# Refining a minibinder against a Hyphomicrobiales PAS domain-containing protein

Target sequence: MSPEGEPVSDEAARLLAEIHAARGLLRTASDAVRPSAAALWTHVLREPGAPVDLALVRAIRTDPETARRYRALLAGQALAHAPLAIAAAHGPVSSRRIGPFALQILAGTEDAPPLLIVQTVGIRPPRLIEAILGDETRRLALPPPVNGVILLALDPAVPEASRLGDMLQDPACAVFLL

Starting binder sequence: DAERAAKILKRRLRKEGLSDLAKLMSSPPFSRRFRELFEIISDSSDSSDDEESAAEIAEIIFRFLVNHRKTFRLPLN

Predicted structure:
Amino acid sequence: MSPEGEPVSDEAARLLAEIHAARGLLRTASDAVRPSAAALWTHVLREPGAPVDLALVRAIRTDPETARRYRALLAGQALAHAPLAIAAAHGPVSSRRIGPFALQILAGTEDAPPLLIVQTVGIRPPRLIEAILGDETRRLALPPPVNGVILLALDPAVPEASRLGDMLQDPACAVFLL
Amino acid sequence: DAERAAKILKRRLRKEGLSDLAKLMSSPPFSRRFRELFEIISDSSDSSDDEESAAEIAEIIFRFLVNHRKTFRLPLN
């Protein structure tokens, strides 16, 4: 007599046990290799262009727990951050609201680079912008505001600025103003 | 409005000895781009005084041009 549905086979049970054991080993290995809190804080506070610890960067890129810890520290240090852009459903994003700040990109032309525009409020303007898209991170210094507005040309001859401009137009990009 | 801000900006550039930038701002690709930038900045403003707004925005763009003059394609220099 065969009811609806089949019992779990010995092979399926063994596979599930192997998956569970593998997950346990991955957690243990991640704990043993993970960067210290001090190392992550040093990385959060780095100036643009400062030398970086490549092993730390690799850990942030490849270990989801380390990435989560880094993002949490970054969010705590930032003046404002936003995981979500105002997306037209299928196009690049040209504007975002990041806490009290408005961030916009004016697309470049043959004759002029793209412009990053940050409209600031309050007493503390941001000094740095960091974008995170997937496992990729870019950081750039911001000039001081004039009449509450930060304008920065994203020079295509500067790879960090060019890539940051591209990342900021992706609706999946997370943005931190520090 | 954008026309007023552009006049203020160009006049200031000429006074500061930056006539090459003033010429650049008059060329069609850059005049169109100036208008786009003006509207982005002014859209967030709540000022009811268009002349005061135009001067403030002209100052923003003046400082930007001075700081970034090497990134624009100038005819000579």
């Amino acid at each position: 007599m065969s009811p609806e549905g089949e019992p779990v086979s010995d092979e399926a049970a063994r596979l599930l046990a192997e998956i569970h054991a593998a997950r346990g080993l991955l957690r243990t290995a991640s704990d043993a290799v993970r960067p210290s809190a001090a190392a992550l804080w040093t990385h959060v506070l780095r100036e643009p262009g400062a030398p970086v610890d490549l092993a730390l960067v690799r850990a942030i890129r490849t270990d989801p727990e380390t990435a989560r810890r880094y993002r949490a520290l970054l969010a705590g240090q930032a003046l404002a951050h936003a995981p979500l852009a105002i997306a037209a459903a299928h196009g690049p994003v040209s504007s975002r609201r990041i806490g009290p700040f408005a961030l916009q990109i004016l697309a470049g032309t043959e004759d002029a680079p793209p412009l990053l525009i940050v409209q600031t409020v309050g007493i503390r303007p941001p000094r740095l912008i960091e974008a995170i898209l997937g496992d990729e991170t870019r950081r750039l210094a911001l000039p001081p505001p004039v009449n509450g507005v930060i304008l920065l040309a994203l020079d295509p001859a500067v790879p960090e600025a060019s890539r940051l401009g591209d990342m900021l137009q992706d609706p999946a990009c997370a943005v931190f103003l520090l | 409005d954008a026309e007023r801000a552009a006049k203020i900006l160009k006049r200031r550039l000429r006074k500061e000895g930056l006539s090459d930038l003033a010429k650049l701002m008059s060329s069609p690709p850059f005049s169109r781009r100036f208008r786009e930038l003006f509207e982005i900045i002014s859209d967030s403003s709540d000022s009811s005084d268009d002349e005061e707004s135009a001067a403030e925005i002209a100052e923003i763009i003046f400082r930007f041009l001075v700081n970034h003059r090497k990134t624009f394609r100038l005819p000579l220099n």

The target is a PAS domain-containing protein from Hyphomicrobiales. Helices 3 and 4 of the 77-residue binder lie across its strands, covering hydrophobic L106, L115, I117, V149 and L151, and reach the loops around D111 and V146. Every target residue named here has a number above 77. All structures and binding outcomes are computed, not measured.

## 1. F64L

The binder's F64, in helix 4, packs against target L115, L151, L152 and A153. With leucine there, the variant ranks far worse than the starting design and yields no reliable pose. Leucine is hydrophobic too, so this patch probably needs the ring's size or flat shape.

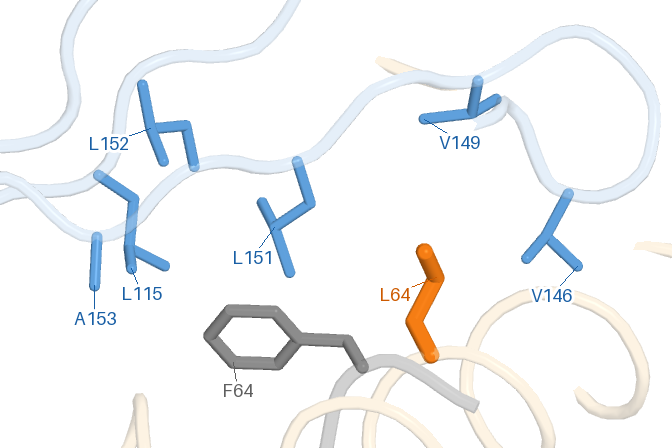
F64L near target L115, L151, L152 and A153, with the old side chain gray, the new one orange and target residues blue. Each close-up shows one of several predicted models, with close polar atoms joined by dashes; the discussion ignores those that don't recur across predictions.

## 2. I41L, I60N, F64M, H68Y

I41 touches target V149, and I60 sits among V146, N147, V149 and L151. F64 and H68 share L152 and A153. Replacing all four is predicted to impair binding severely. No dependable pose emerges, though losing the F64 ring and making position 60 polar are plausible causes.

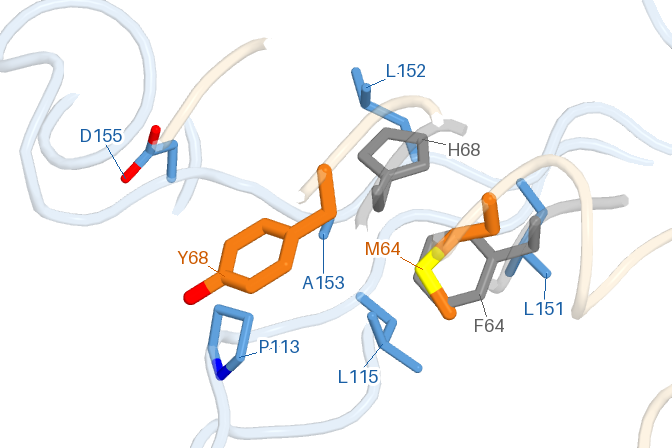
F64M and H68Y near target L115, L151, L152 and A153.

## 3. R33K, I40K, E56Q, I60V

R33 hydrogen-bonds to the target backbone at L106, A107 and P113, and E56's backbone bonds to N147. I40 covers Q104, L106 and I117, while I60 lies on the V149 patch. This variant ranks far worse, and its placement is uncertain. A lysine charge against hydrophobic strands may be costly, but the four effects cannot be separated.

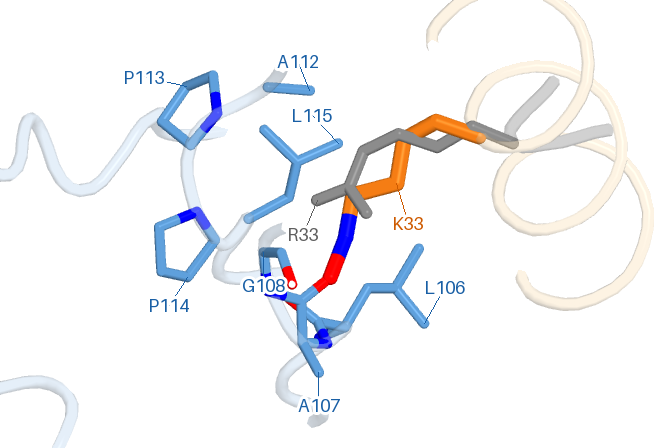
R33K near target L106, A107 and P113.

## 4. R33W, E36M, N67Y, H68F

Besides its hydrogen bonds, R33 rests on target L106 and A112. E36 also touches L106, N67 has no lasting contact, and H68 meets L152 and A153. The combination ranks better and becomes the best design so far, carrying all four substitutions forward.

W33 keeps the packing without the hydrogen bonds, and M36 offers L106 an uncharged side chain. Y67 reaches P143 and P144, and F68 adds P143. Elsewhere, binder L24, S27 and P29 engage the target's E110–D111 loop, while E56 loses its bond. Broader nonpolar coverage probably helps, though no single substitution can be credited.

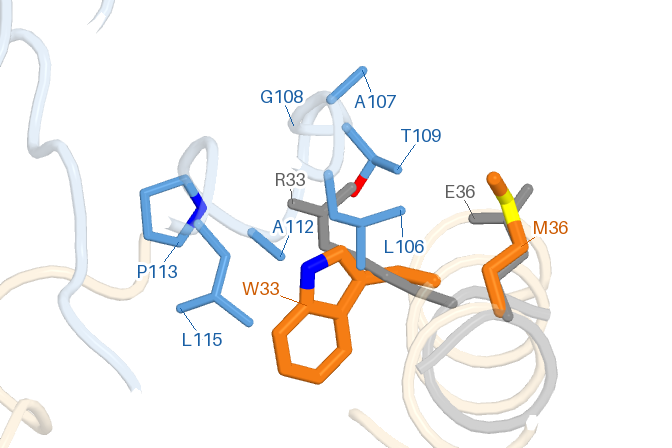
R33W and E36M near target L106, A112 and P113.

## 5. I60Q

I60 packs against target V146, N147, V149 and L151. Glutamine here is predicted to diminish binding. Q60 hydrogen-bonds to N147 and the V146 backbone but leaves V149 and L151, and the pose shifts. The new bonds apparently do not repay the lost hydrophobic packing.

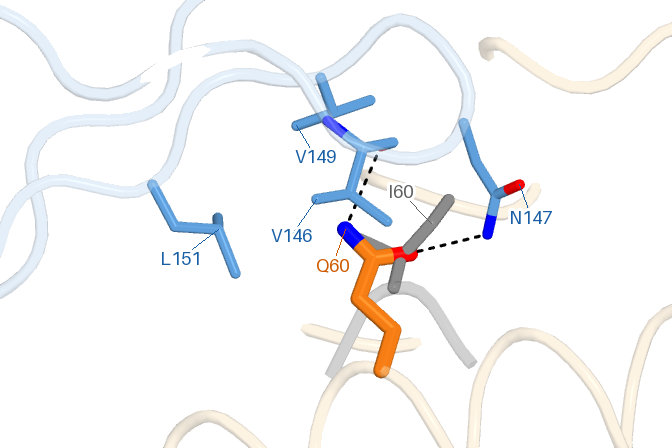
I60Q near target V146, N147, V149 and L151.

## 6. Y67W

Y67 lies against target P143 and P144. The tryptophan variant is expected to be a weaker binder. W67 leaves both prolines and only grazes A153. Aromatic rings often stack well on proline, but the bulkier indole seems not to fit this spot.

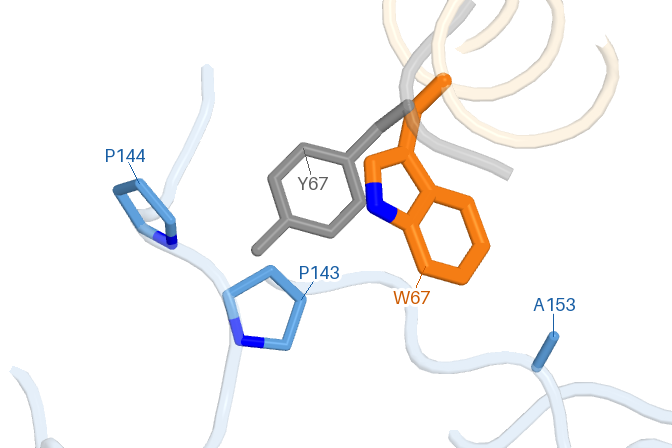
Y67W near target P143, P144 and A153.

## 7. I40E

In the best design so far, I40 covers target L106 and I117. Glutamate ranks far worse. E40 retains I117 and makes a backbone hydrogen bond to Q119, but both it and binder W33 lose L106. Putting a carboxylate on this nonpolar surface probably carries a heavy cost in shedding water.

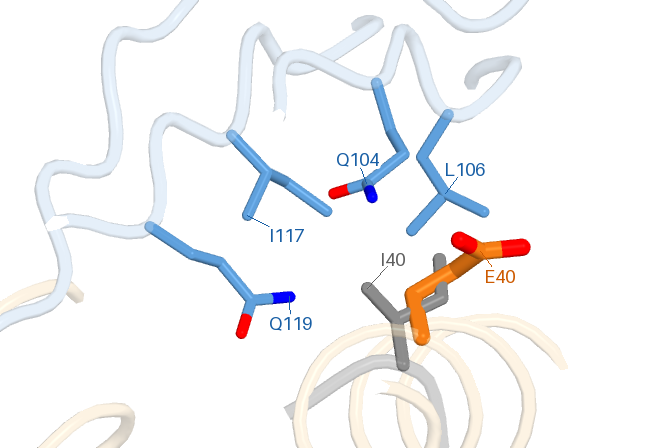
I40E near target L106, I117 and Q119.

## 8. P29A, W33F, I40A, T71I

P29 touches target E110, W33 meets L106 and A112, I40 covers L106 and I117, and T71 contacts A153 and D155. Together the substitutions are predicted to diminish binding sharply. A29 moves to D111 and I71 gains P113. F33 gains T109 and L115 but leaves L106, and A40 has only a backbone bond to Q104. Smaller side chains at 33 and 40 may leave the strands underpacked.

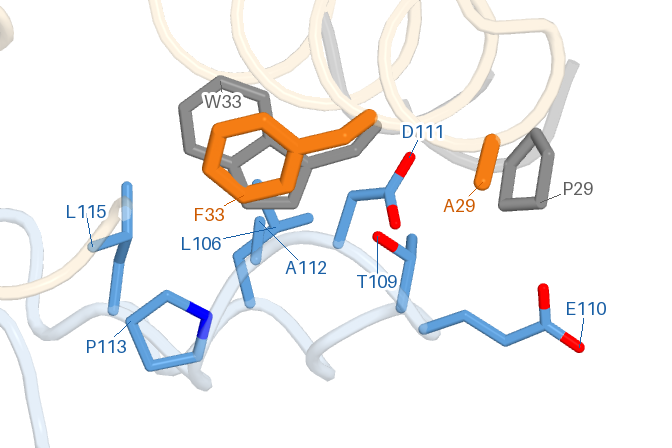
W33F and P29A near target L106, E110, D111 and A112.

## 9. L24M, I40V, I60T, F68Y

L24, in helix 2, touches target D111. I40 and I60 sit on the strands, and F68 meets P143, L152 and A153. The variant ranks worse. M24 and Y68 keep their predecessors' partners, whereas V40 trades L106 for V93, and T60 bonds to N147 but loses V149 and L151. Shortening the two isoleucines is the likelier cause.

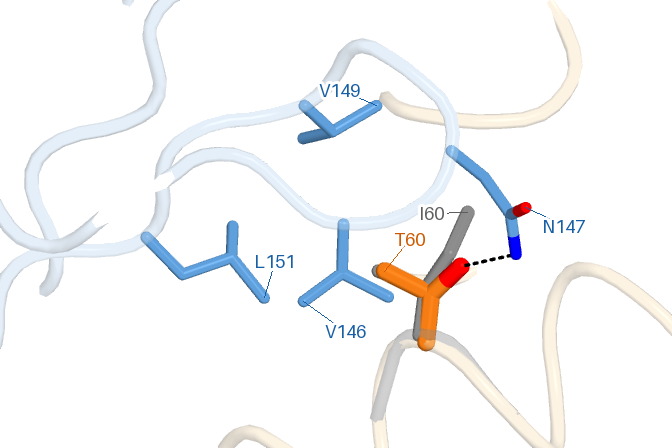
I60T near target V146, N147, V149 and L151.

## 10. F30K

F30 packs against D111 and A112 in the target loop. Lysine is predicted to impair binding greatly. Although a positive charge might seem suited to D111, K30 bonds to its backbone and forms no salt bridge. Binder L24, S27 and P29 all lose their loop contacts, suggesting that phenylalanine helps position this region.

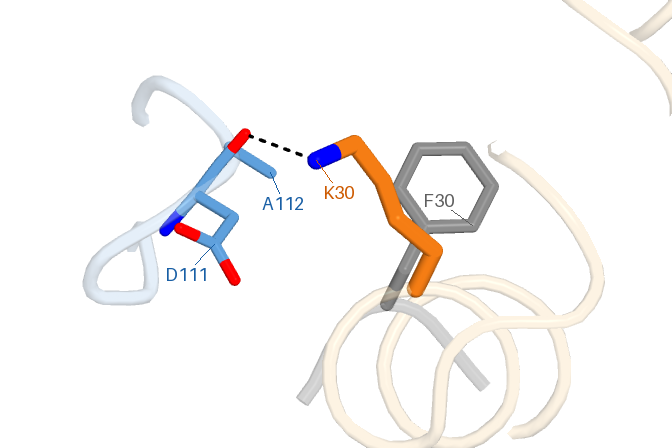
F30K near target D111 and A112.

## 11. W33F, I60M, F68H, T71V

W33 rests on target L106 and A112, I60 reaches L151, F68 reaches P143, and T71 touches A153 and D155. A much weaker binder is expected from this set. F33 adds L115, V71 trades A153 for P113, and H68 loses P143 but bonds to the A153 backbone. M60 loses L151, as does binder L37, and I41 leaves V149. Looser central packing may explain the decline.

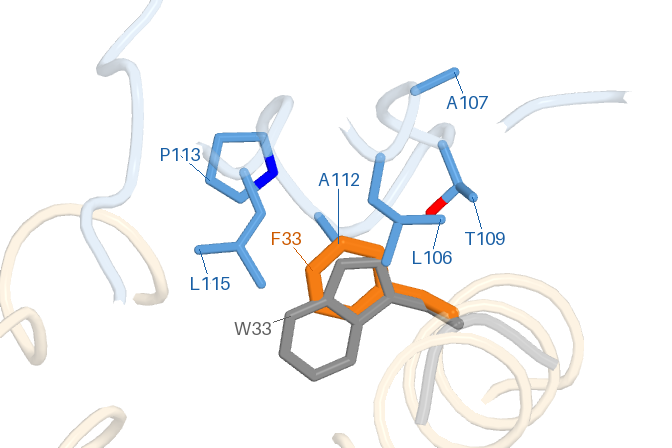
W33F near target L106, A112 and L115.

## 12. E56D, R63H, F64H, Y67E

Along helix 4, E56 brushes target N147, R63 touches V146, F64 covers L115, L151 and A153, and Y67 lies on the prolines. The variant ranks far worse. D56 and H63 keep similar contacts, but H64 shifts toward V146 and I150, bonding to the V149 backbone, and E67 finds no steady partner. Making both aromatic positions more polar probably undermines the packing.

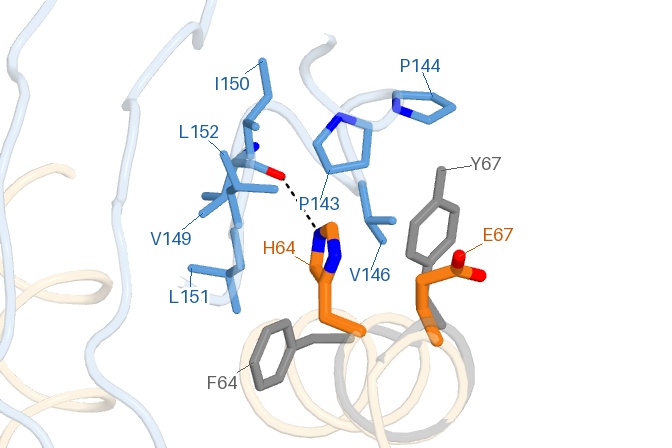
F64H and Y67E near target P143, P144, V149 and L151.

## 13. P29G, L37I, F68H, T71P

P29 touches target E110, and L37 spans L106, L115, I117 and L151. F68 and T71 flank A153. Predicted binding is essentially unchanged, so none of these is carried forward. G29 makes backbone bonds to T109 and D111, while I37 loses I117 and L151, H68 loses P143, and P71 loses A153. Gains and losses may cancel.

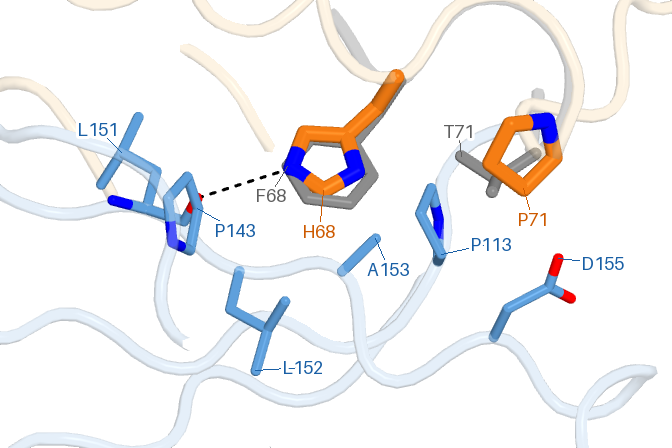
F68H and T71P near target P143, L152, A153 and D155.

## 14. F30Y, M36Q, E56D, I60V

F30 contacts target D111 and A112, M36 touches L106, E56 brushes N147, and I60 packs between V146 and L151. This variant ranks far worse. Q36 and D56 keep their partners, and V60 loses only N147. Y30 bonds to D111 but leaves A112, and the loop contacts of binder L24, S27 and P29 vanish. The resemblance to F30K suggests, without proving, that position 30 contributes.

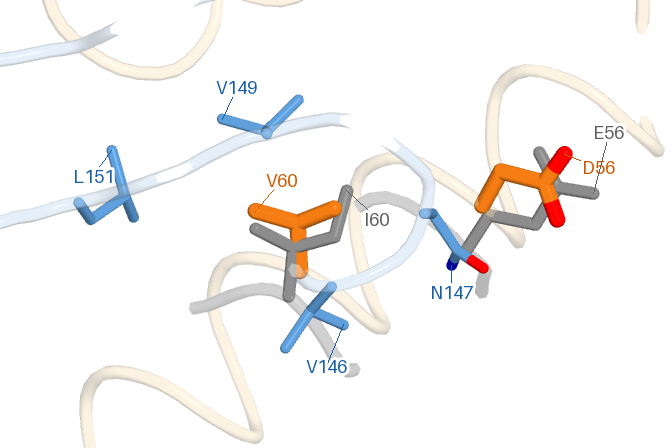
I60V and E56D near target V146, N147, V149 and L151.

## 15. P29G

P29, early in helix 3, packs against target E110. Glycine alone is predicted to boost binding, and this variant becomes the best design so far.

G29 makes backbone hydrogen bonds to T109 and D111. Binder R32 gains a salt bridge with E110 and W33 bonds to the P113 backbone, although L24 and F30 lose their loop contacts. Glycine has the backbone NH that proline lacks and no side chain, which probably lets the loop settle closer. The same contacts appear in variant 13, whose other three substitutions together seem to offset the benefit.

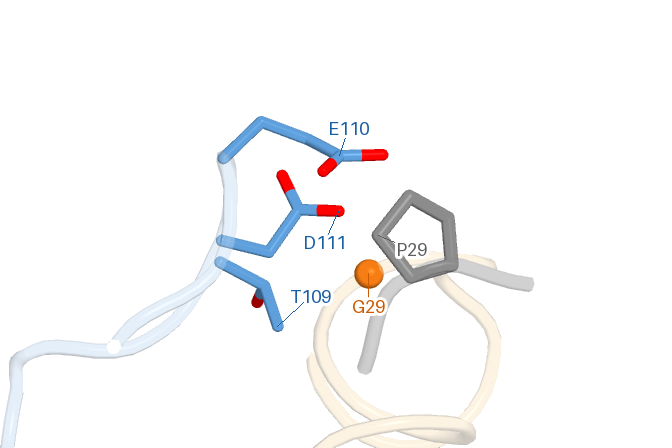
P29G near target T109, E110 and D111.

## 16. I60Q

With G29 in place, I60 still contacts target V146, N147, V149 and L151. Glutamine now ranks far worse than the best design so far. Q60 retains only V146, bonding to its backbone. Binder I41 also loses V149, and S44 loses its bond to Q119. Again, a polar group seems a poor replacement for hydrophobic packing.

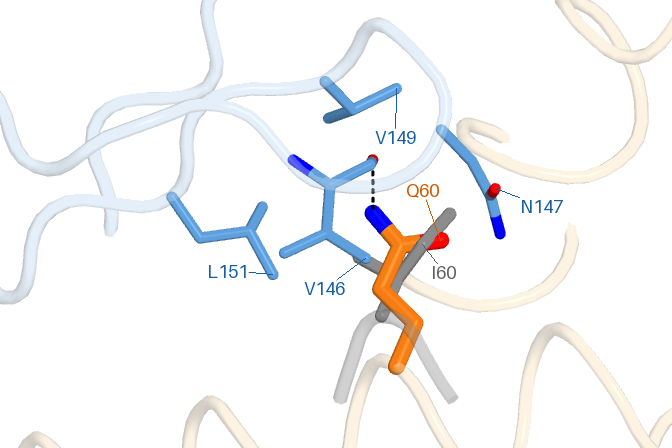
I60Q near target V146, N147, V149 and L151.

## The resulting design

The best design overall is variant 15, with P29G, R33W, E36M, N67Y and H68F. It ranks far better than the start, and its interface is predicted with confidence.

Final binder sequence: DAERAAKILKRRLRKEGLSDLAKLMSSPGFSRWFRMLFEIISDSSDSSDDEESAAEIAEIIFRFLVYFRKTFRLPLN

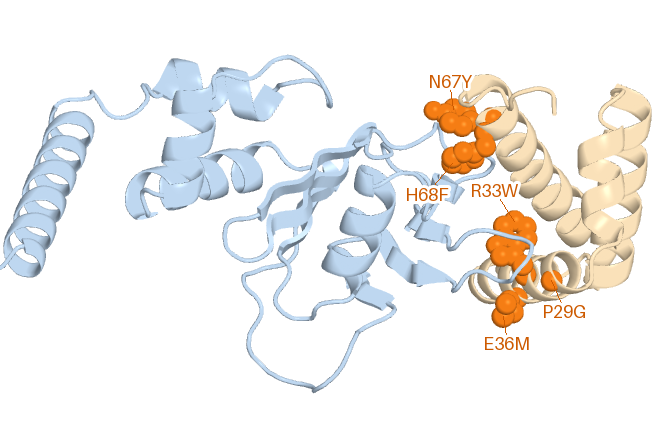
The final complex, with the target pale blue, the binder pale orange and side chains that differ from the start as orange spheres.

## What this target wants

The predictions favor a hydrophobic core on the target's strands: binder L37 and I40 over L115, I117 and L106, I41 and I60 over V149, and F64 over L115, L151 and A153. Every variant replacing I40, I60 or F64 ranks lower, though only some isolate the substitution.

Around that core, they favor W33, M36, Y67 and F68 as a group, with tyrosine preferred to tryptophan beside the target's prolines. At the target's acidic loop, they favor glycine at 29, accompanied by an R32 salt bridge and an S27 hydrogen bond. F30 is best kept, although it makes no steady target contact in the final design.

The changes to avoid, according to these predictions, are charge at 30 or 40, a smaller side chain at 64, and trading hydrophobic packing for hydrogen bonds at 60.